# Reshaping a minibinder's interface with a GntR family regulator

The starting design is a helical minibinder of 72 residues, set against a DNA-binding GntR family transcriptional regulator from Catenuloplanes. The target sequence may represent a single domain of that protein.

Target sequence: MGTSKKDRVYDAIRAKILSGDLPAGHKLPPIRLLQEEYGVSYGTLNLVINMLKLEKLIVGYQGDAMYVRHKPGEPPED

Starting design: SSAEFQRAVSQAINYYTLGIGEERMLAAAVAALRAARAIGPEGMDDDDRGFLRLFLYLLREDPRIREAVRRQ

Computed backbone of the complex, before any changes:
Amino acid sequence: MGTSKKDRVYDAIRAKILSGDLPAGHKLPPIRLLQEEYGVSYGTLNLVINMLKLEKLIVGYQGDAMYVRHKPGEPPED
Amino acid sequence: SSAEFQRAVSQAINYYTLGIGEERMLAAAVAALRAARAIGPEGMDDDDRGFLRLFLYLLREDPRIREAVRRQ
């Protein structure tokens, strides 16, 4: 388990995605609300978001909402 | 600036993961490089260094990004 605040937030959101607490196709809360929930800076949360994007767990465009990726029947990341 | 760097890396990641918009992906990567150079290593905070690791990951994974950055 990571020990940094960044690692803890990353693990927490990732766990919610994998468990289905944040279901596929659903919007992530706005970044401001996530900052409040986890008590982290914008920069830290922005970094976590981009880590999750690279893992292909979430998707979004610049200036758009972030969504949990919908992957019915899709194999693990190649 | 840090904001420019982090935004550019985020843009490059978006296009990279979507698998479309190669020209925009490469432009974002070039912008990220230029912003990183403007900051310099002593000007980077911990968030910048985190984004630098993500940028370096893209360079490792995508030959197109690597070549575009090399030509700068």

All structures and binding outcomes here are computed predictions, and none comes from an experiment.

The binder meets the target with helices 1 and 3. On helix 1, I13, Y16 and T17 gather around target L54, and L18 rests on target V59 and Y61. Binder S10, Q11 and N14 form hydrogen bonds to target N50, Q62 and the G60 backbone, respectively. On helix 3, D47, F51, L54 and Y57 lie along the target's helical stretch from G43 to L54.

Each mutant is made from the best design so far, called the template, and compared with it.

## 1. I to Y at position 13

Replacing I with Y at position 13 makes predicted binding much weaker. In the template, I13 fits against target N50, K53 and L54. The mutant cannot be placed reliably on the target, so its contacts are unknown, but the aromatic ring is probably too large for this space.

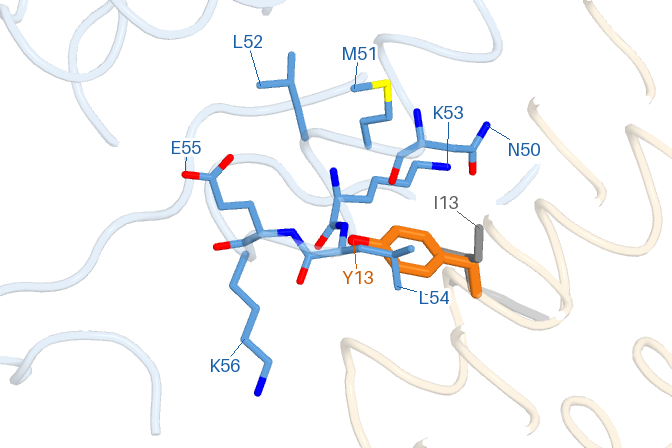
I to Y at position 13, overlaid on the template's pose, with the old side chain gray, the new one orange and target residues, including N50, K53 and L54, blue. Throughout, dashed lines are the polar contacts of just the one model drawn; only those that persist from model to model count as bonds in the text.

## 2. N to D at position 14

The predicted effect of N to D at position 14 is positive. The amide's hydrogen bond to the backbone of target G60 gives way to a salt bridge with target K53. Aspartate adds a negative charge with little change in shape, which plausibly suits a site beside a lysine. On helix 3, binder D47 also gains hydrogen bonds to the side chain and backbone of target T44. This mutant becomes the template.

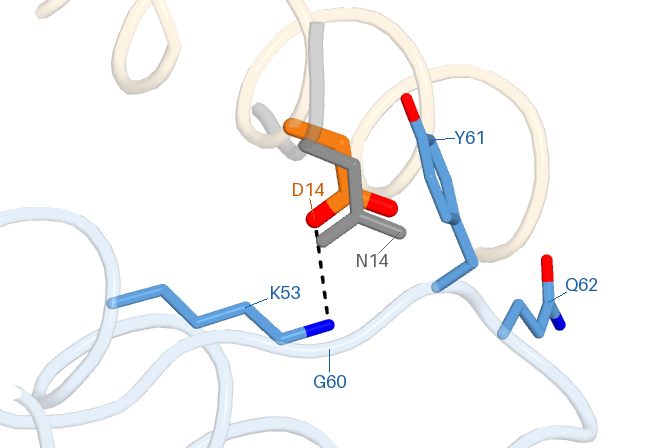
N to D at position 14, with target K53, G60, Y61 and Q62.

## 3. T to Y at position 17

With T to Y at position 17, predicted affinity is far lower. Threonine sits against target L54, whereas tyrosine reaches target K56, V59 and R69 instead, and binder F51 loses its contact with target N50. The new contacts apparently fail to make up for the disturbed packing, and T17 stays.

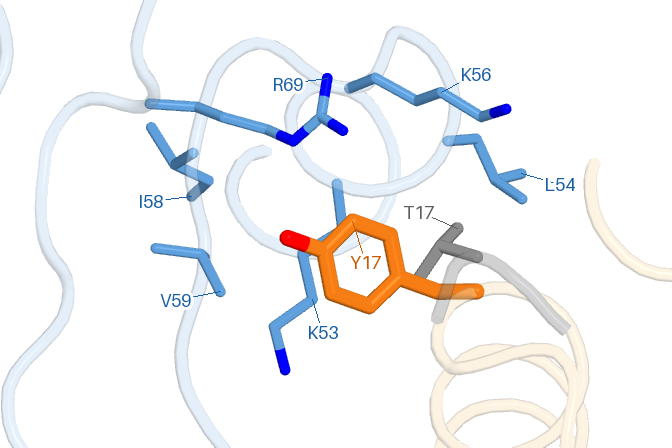
T to Y at position 17, among target residues including L54, K56, V59 and R69.

## 4. S to N at position 10

The mutant with S to N at position 10 is inferior by the score. Both side chains hydrogen-bond from helix 1 to target N50, and asparagine also presses against it. The contacts do not explain the decline, though the site may have little room beyond what serine needs.

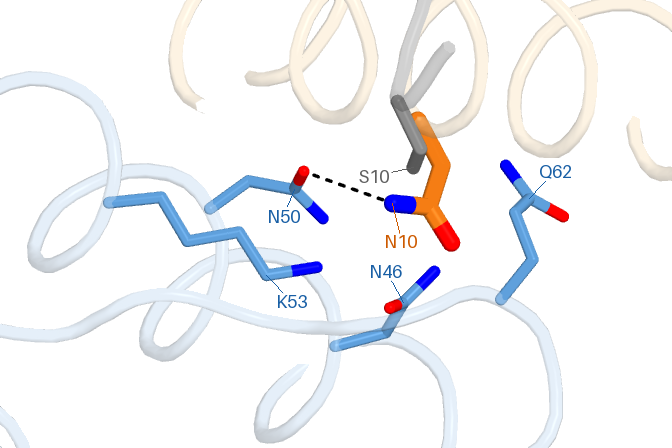
S to N at position 10, with target N46, N50, K53 and Q62.

## 5. Replacements at positions 10, 13, 18 and 51

This mutant combines S to N at position 10, I to T at position 13, L to F at position 18 and F to W at position 51, and its predicted binding is much weaker. In the template, S10, I13 and F51 converge on target N50, while L18 touches target Y61. No dependable arrangement emerges for the mutant. N10 is already unfavorable alone, but the shares of the other replacements cannot be separated. None is kept.

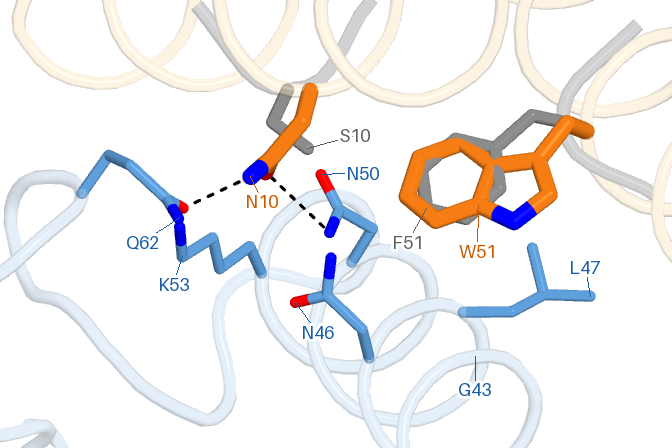
F to W at position 51 and S to N at position 10, with target residues including N46, L47 and N50.

## 6. F to Q at position 51

Predicted affinity is higher with F to Q at position 51. Phenylalanine on helix 3 lies against target N46, L47 and N50. Glutamine keeps the contact with target L47 and forms hydrogen bonds to both asparagines, suggesting that this partly polar patch is better matched by an amide than by a nonpolar ring. Binder Q6 also settles against target Y42 and N46, and binder Y15 against target Y61. Q51 joins D14 in the template.

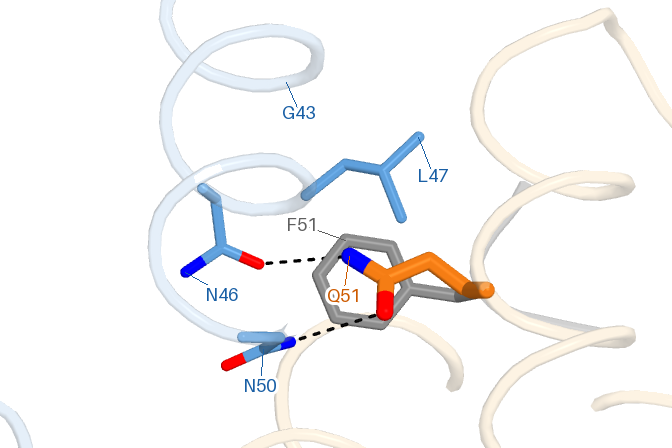
F to Q at position 51, with target G43, N46, L47 and N50.

## 7. Q to E at position 6

Changing Q to E at position 6 leaves predicted binding about the same. Either side chain rests on target Y42 and N46, so shape seems to matter more than charge at this end of helix 1. The template retains Q6.

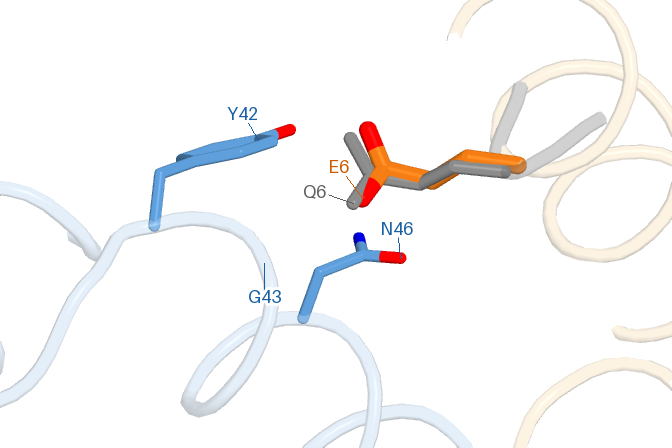
Q to E at position 6, with target Y42, G43 and N46.

## 8. E to D at position 23

The predicted effect of E to D at position 23 is essentially neutral. This helix 2 position has no lasting contact with the target in either form, and the replacement preserves its charge. The template is unchanged.

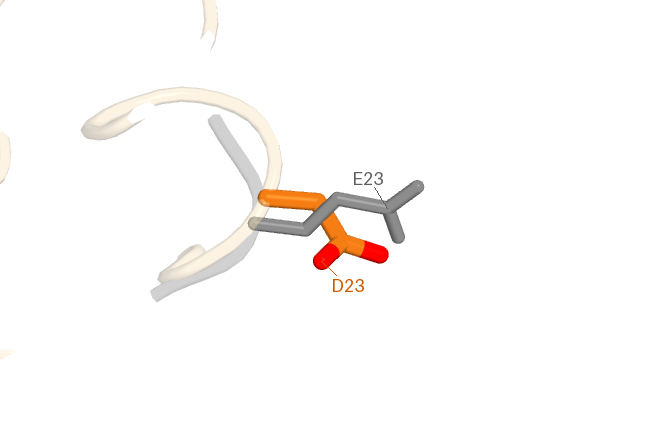
E to D at position 23, with no target residue near enough to show.

## 9. S to Q at position 10

S to Q at position 10 gives a mutant far inferior by the score. Serine now hydrogen-bonds to target N46 and N50, and so does glutamine. The losses lie nearby: binder Q6 leaves target Y42 and N46, and binder Q51 loses its hydrogen bond to target N50. The longer side chain probably crowds its neighbors, consistent with the milder penalty for asparagine.

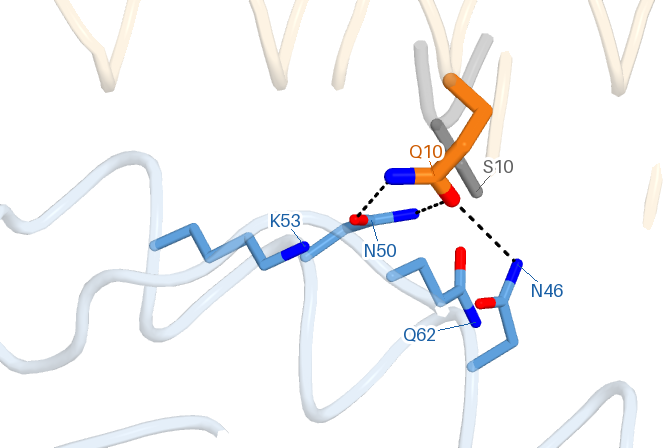
S to Q at position 10, with target N46, N50, K53 and Q62.

## 10. Replacements at positions 12, 15, 18 and 67

Together, A to V at position 12, Y to S at position 15, L to V at position 18 and E to D at position 67 make predicted binding stronger. Position 12 on helix 1 and position 67 on helix 4 have no persistent target contact before or after.

Most of the change centers on target Y61. Binder S15 hydrogen-bonds to it where Y15 leaned against it, and V18 still touches it while giving up target V59. Binder Q11 gains a hydrogen bond to the same tyrosine, and binder loop residue I20 comes into contact with it. Binder D14 adds a hydrogen bond to target Q62, although binder Y57 parts from target L54.

Smaller side chains at 15 and 18 may let target Y61 nestle closer, but this comparison cannot assign the credit. All four replacements enter the template.

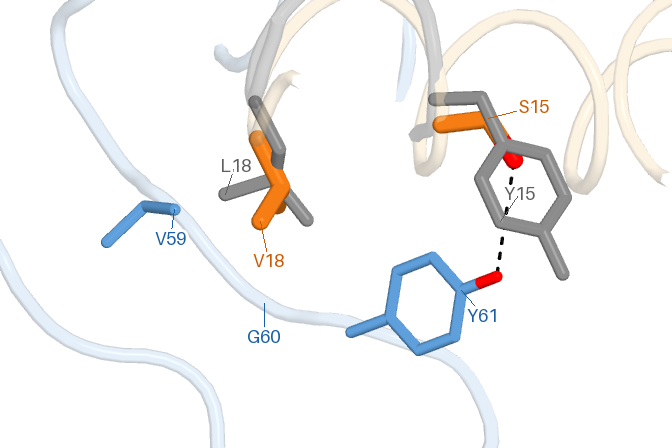
L to V at position 18 and Y to S at position 15, with target V59, G60 and Y61.

## 11. T to I at position 17

T to I at position 17 has a strongly negative predicted effect. T17 touches target L54, and its backbone hydrogen-bonds to target R69. Isoleucine lies against target K53 and L54 without that bond. Hydrogen bonds from binder Q11 and S15 to target Y61, and from binder D14 to the side chain of target Q62, also disappear. As with tyrosine, a larger residue here seems to upset the fit beyond its own site.

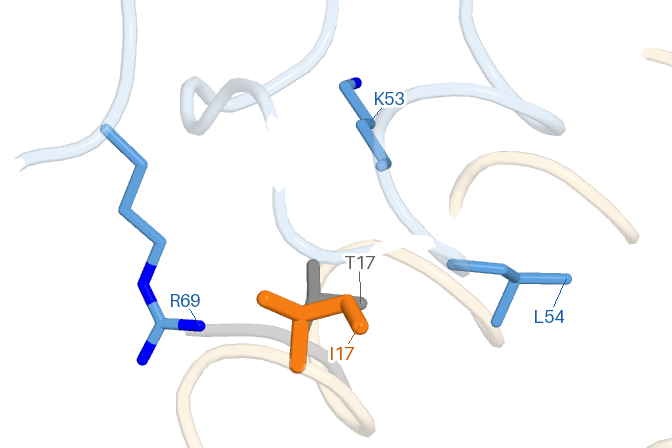
T to I at position 17, with target K53, L54 and R69.

## 12. M to D at position 44

Predicted affinity is lower after M to D at position 44. Neither version of this binder loop residue holds a contact with the target, yet binder Q11 loses its hydrogen bond to target Y61, I20 no longer touches that tyrosine, and D14 loses its bond to the target Q62 side chain. The effect appears indirect, and the contacts do not reveal how it arises. M44 stays.

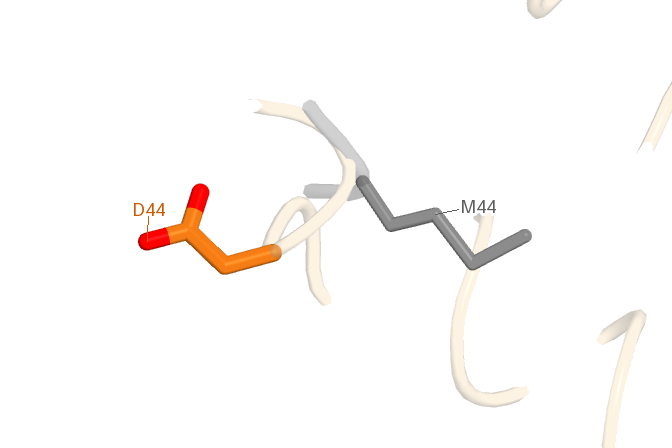
M to D at position 44, with no target residue close enough to draw.

## 13. S to Y at position 15

The reversion of S to Y at position 15 makes predicted binding much weaker. Tyrosine keeps a hydrogen bond to target Y61 and adds packing against it, while binder D14 gains packing against target Q62. However, binder Q11 loses its hydrogen bond to target Y61, I20 separates from that residue, and the T17 backbone loses its bond to target R69. This isolates the value of serine in the present template, where its small size probably leaves room for the surrounding contacts.

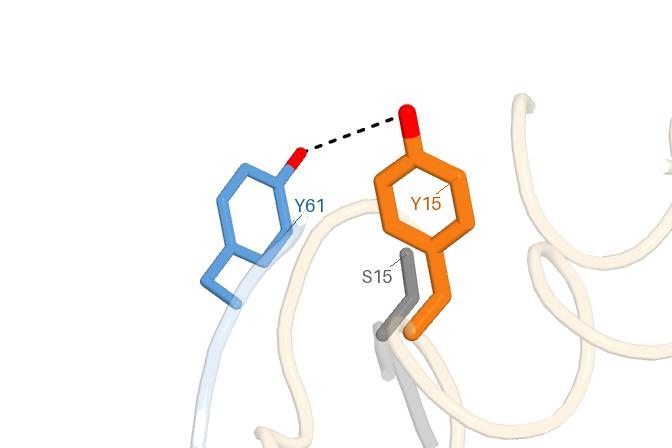
S to Y at position 15, beside target Y61.

## 14. Replacements at positions 14, 20, 51 and 54

A mutant carrying D to I at position 14, I to M at position 20, Q to E at position 51 and L to Y at position 54 is far inferior by the score. Its position on the target is uncertain. It lacks the carboxylate that pairs with target K53, alters a contact with target Y61, and charges the side chain facing target N46 and N50. It also puts a ring where binder L54 fits among target L47, N50, M51 and L54. Any of these could contribute.

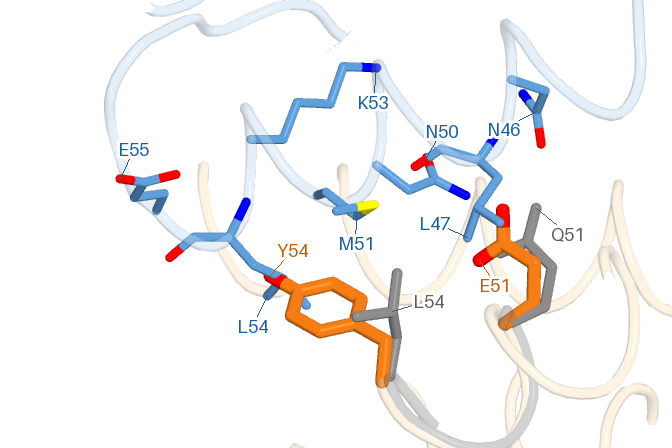
L to Y at position 54 and Q to E at position 51, overlaid on the template's pose, with target residues including N46, L47, N50, M51 and L54.

## 15. Replacements at positions 14, 47, 54 and 58

Combining D to V at position 14, D to A at position 47, L to Y at position 54 and L to W at position 58 gives much lower predicted affinity. No trustworthy model of the complex results. V14 cannot form the salt bridge to target K53, and A47 lacks a polar side chain for target T44. Aromatic rings also replace the helix 3 leucines that touch target L54. Both this mutant and the previous one remove D14 and introduce Y54, but neither isolates a cause.

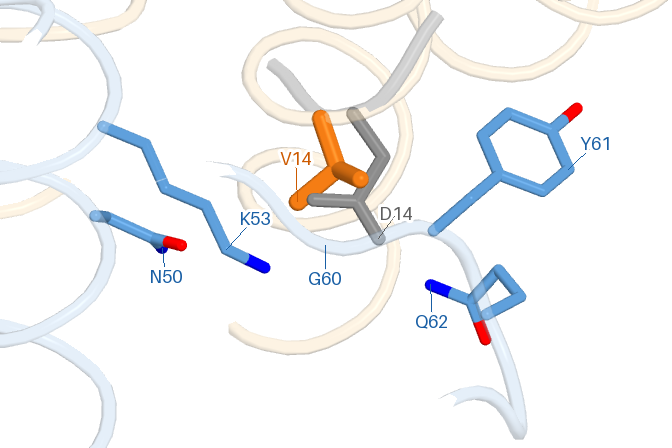
D to V at position 14, overlaid on the template's pose, with target N50, K53, G60, Y61 and Q62.

## 16. S to Q at position 10

In the current template, S to Q at position 10 again has a strongly negative predicted effect. Glutamine preserves the hydrogen bonds to target N46 and N50 and also touches target Q62. Once more binder Q6 leaves target Y42 and N46, and this time binder Q11 loses its hydrogen bond to target Y61. A similar result in two backgrounds supports the inference of crowding, and S10 stays.

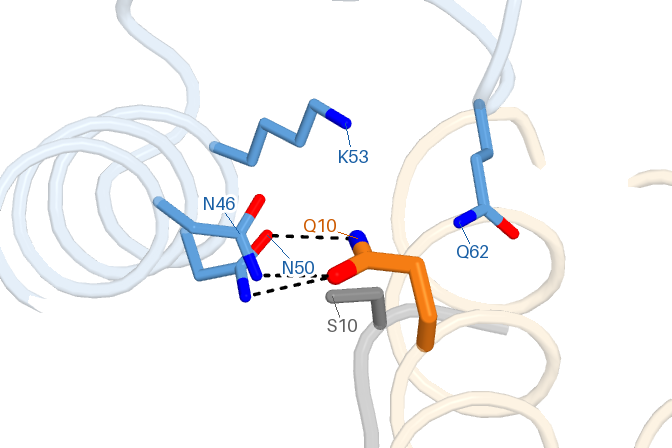
S to Q at position 10, beside target N46, N50, K53 and Q62.

## The resulting design

The best design overall is mutant 10. It carries N to D at position 14, F to Q at position 51, and the jointly introduced V12, S15, V18 and D67. Its predicted binding is much stronger than that of the starting design, and its interface is modelled with confidence.

Final design: SSAEFQRAVSQVIDSYTVGIGEERMLAAAVAALRAARAIGPEGMDDDDRGQLRLFLYLLREDPRIRDAVRRQ

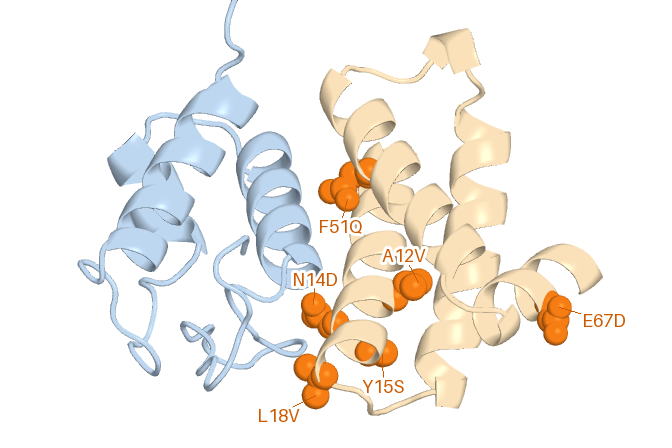
The whole final complex, with the target pale blue, the binder pale orange and side chains that differ from the start as orange spheres.

## What this target wants from a binder

The predictions favor a closely fitted patch around target L54, formed by binder I13, Y16, T17, L54 and L58, with matched polar groups beside it. These include an aspartate at position 14 for target K53 and Q62, and a glutamine at 51 and a small serine at 10 for target N46 and N50. Binder D47 bonds to target T44, though its contribution is not tested alone. Around target Y61, the favored arrangement is a serine at 15 accompanied by Q11, V18 and I20.

The predictions chiefly disfavor added bulk at binder positions 10, 13, 15 and 17, even when the larger residue makes new contacts of its own. Combinations that remove D14 and place tyrosine at 54 also fare poorly, as does aspartate at loop position 44. Conservative replacements at 6 and 23 are tolerated without predicted gain. Overall, the models favor side chains that match their target partners while leaving room for their neighbors to do the same.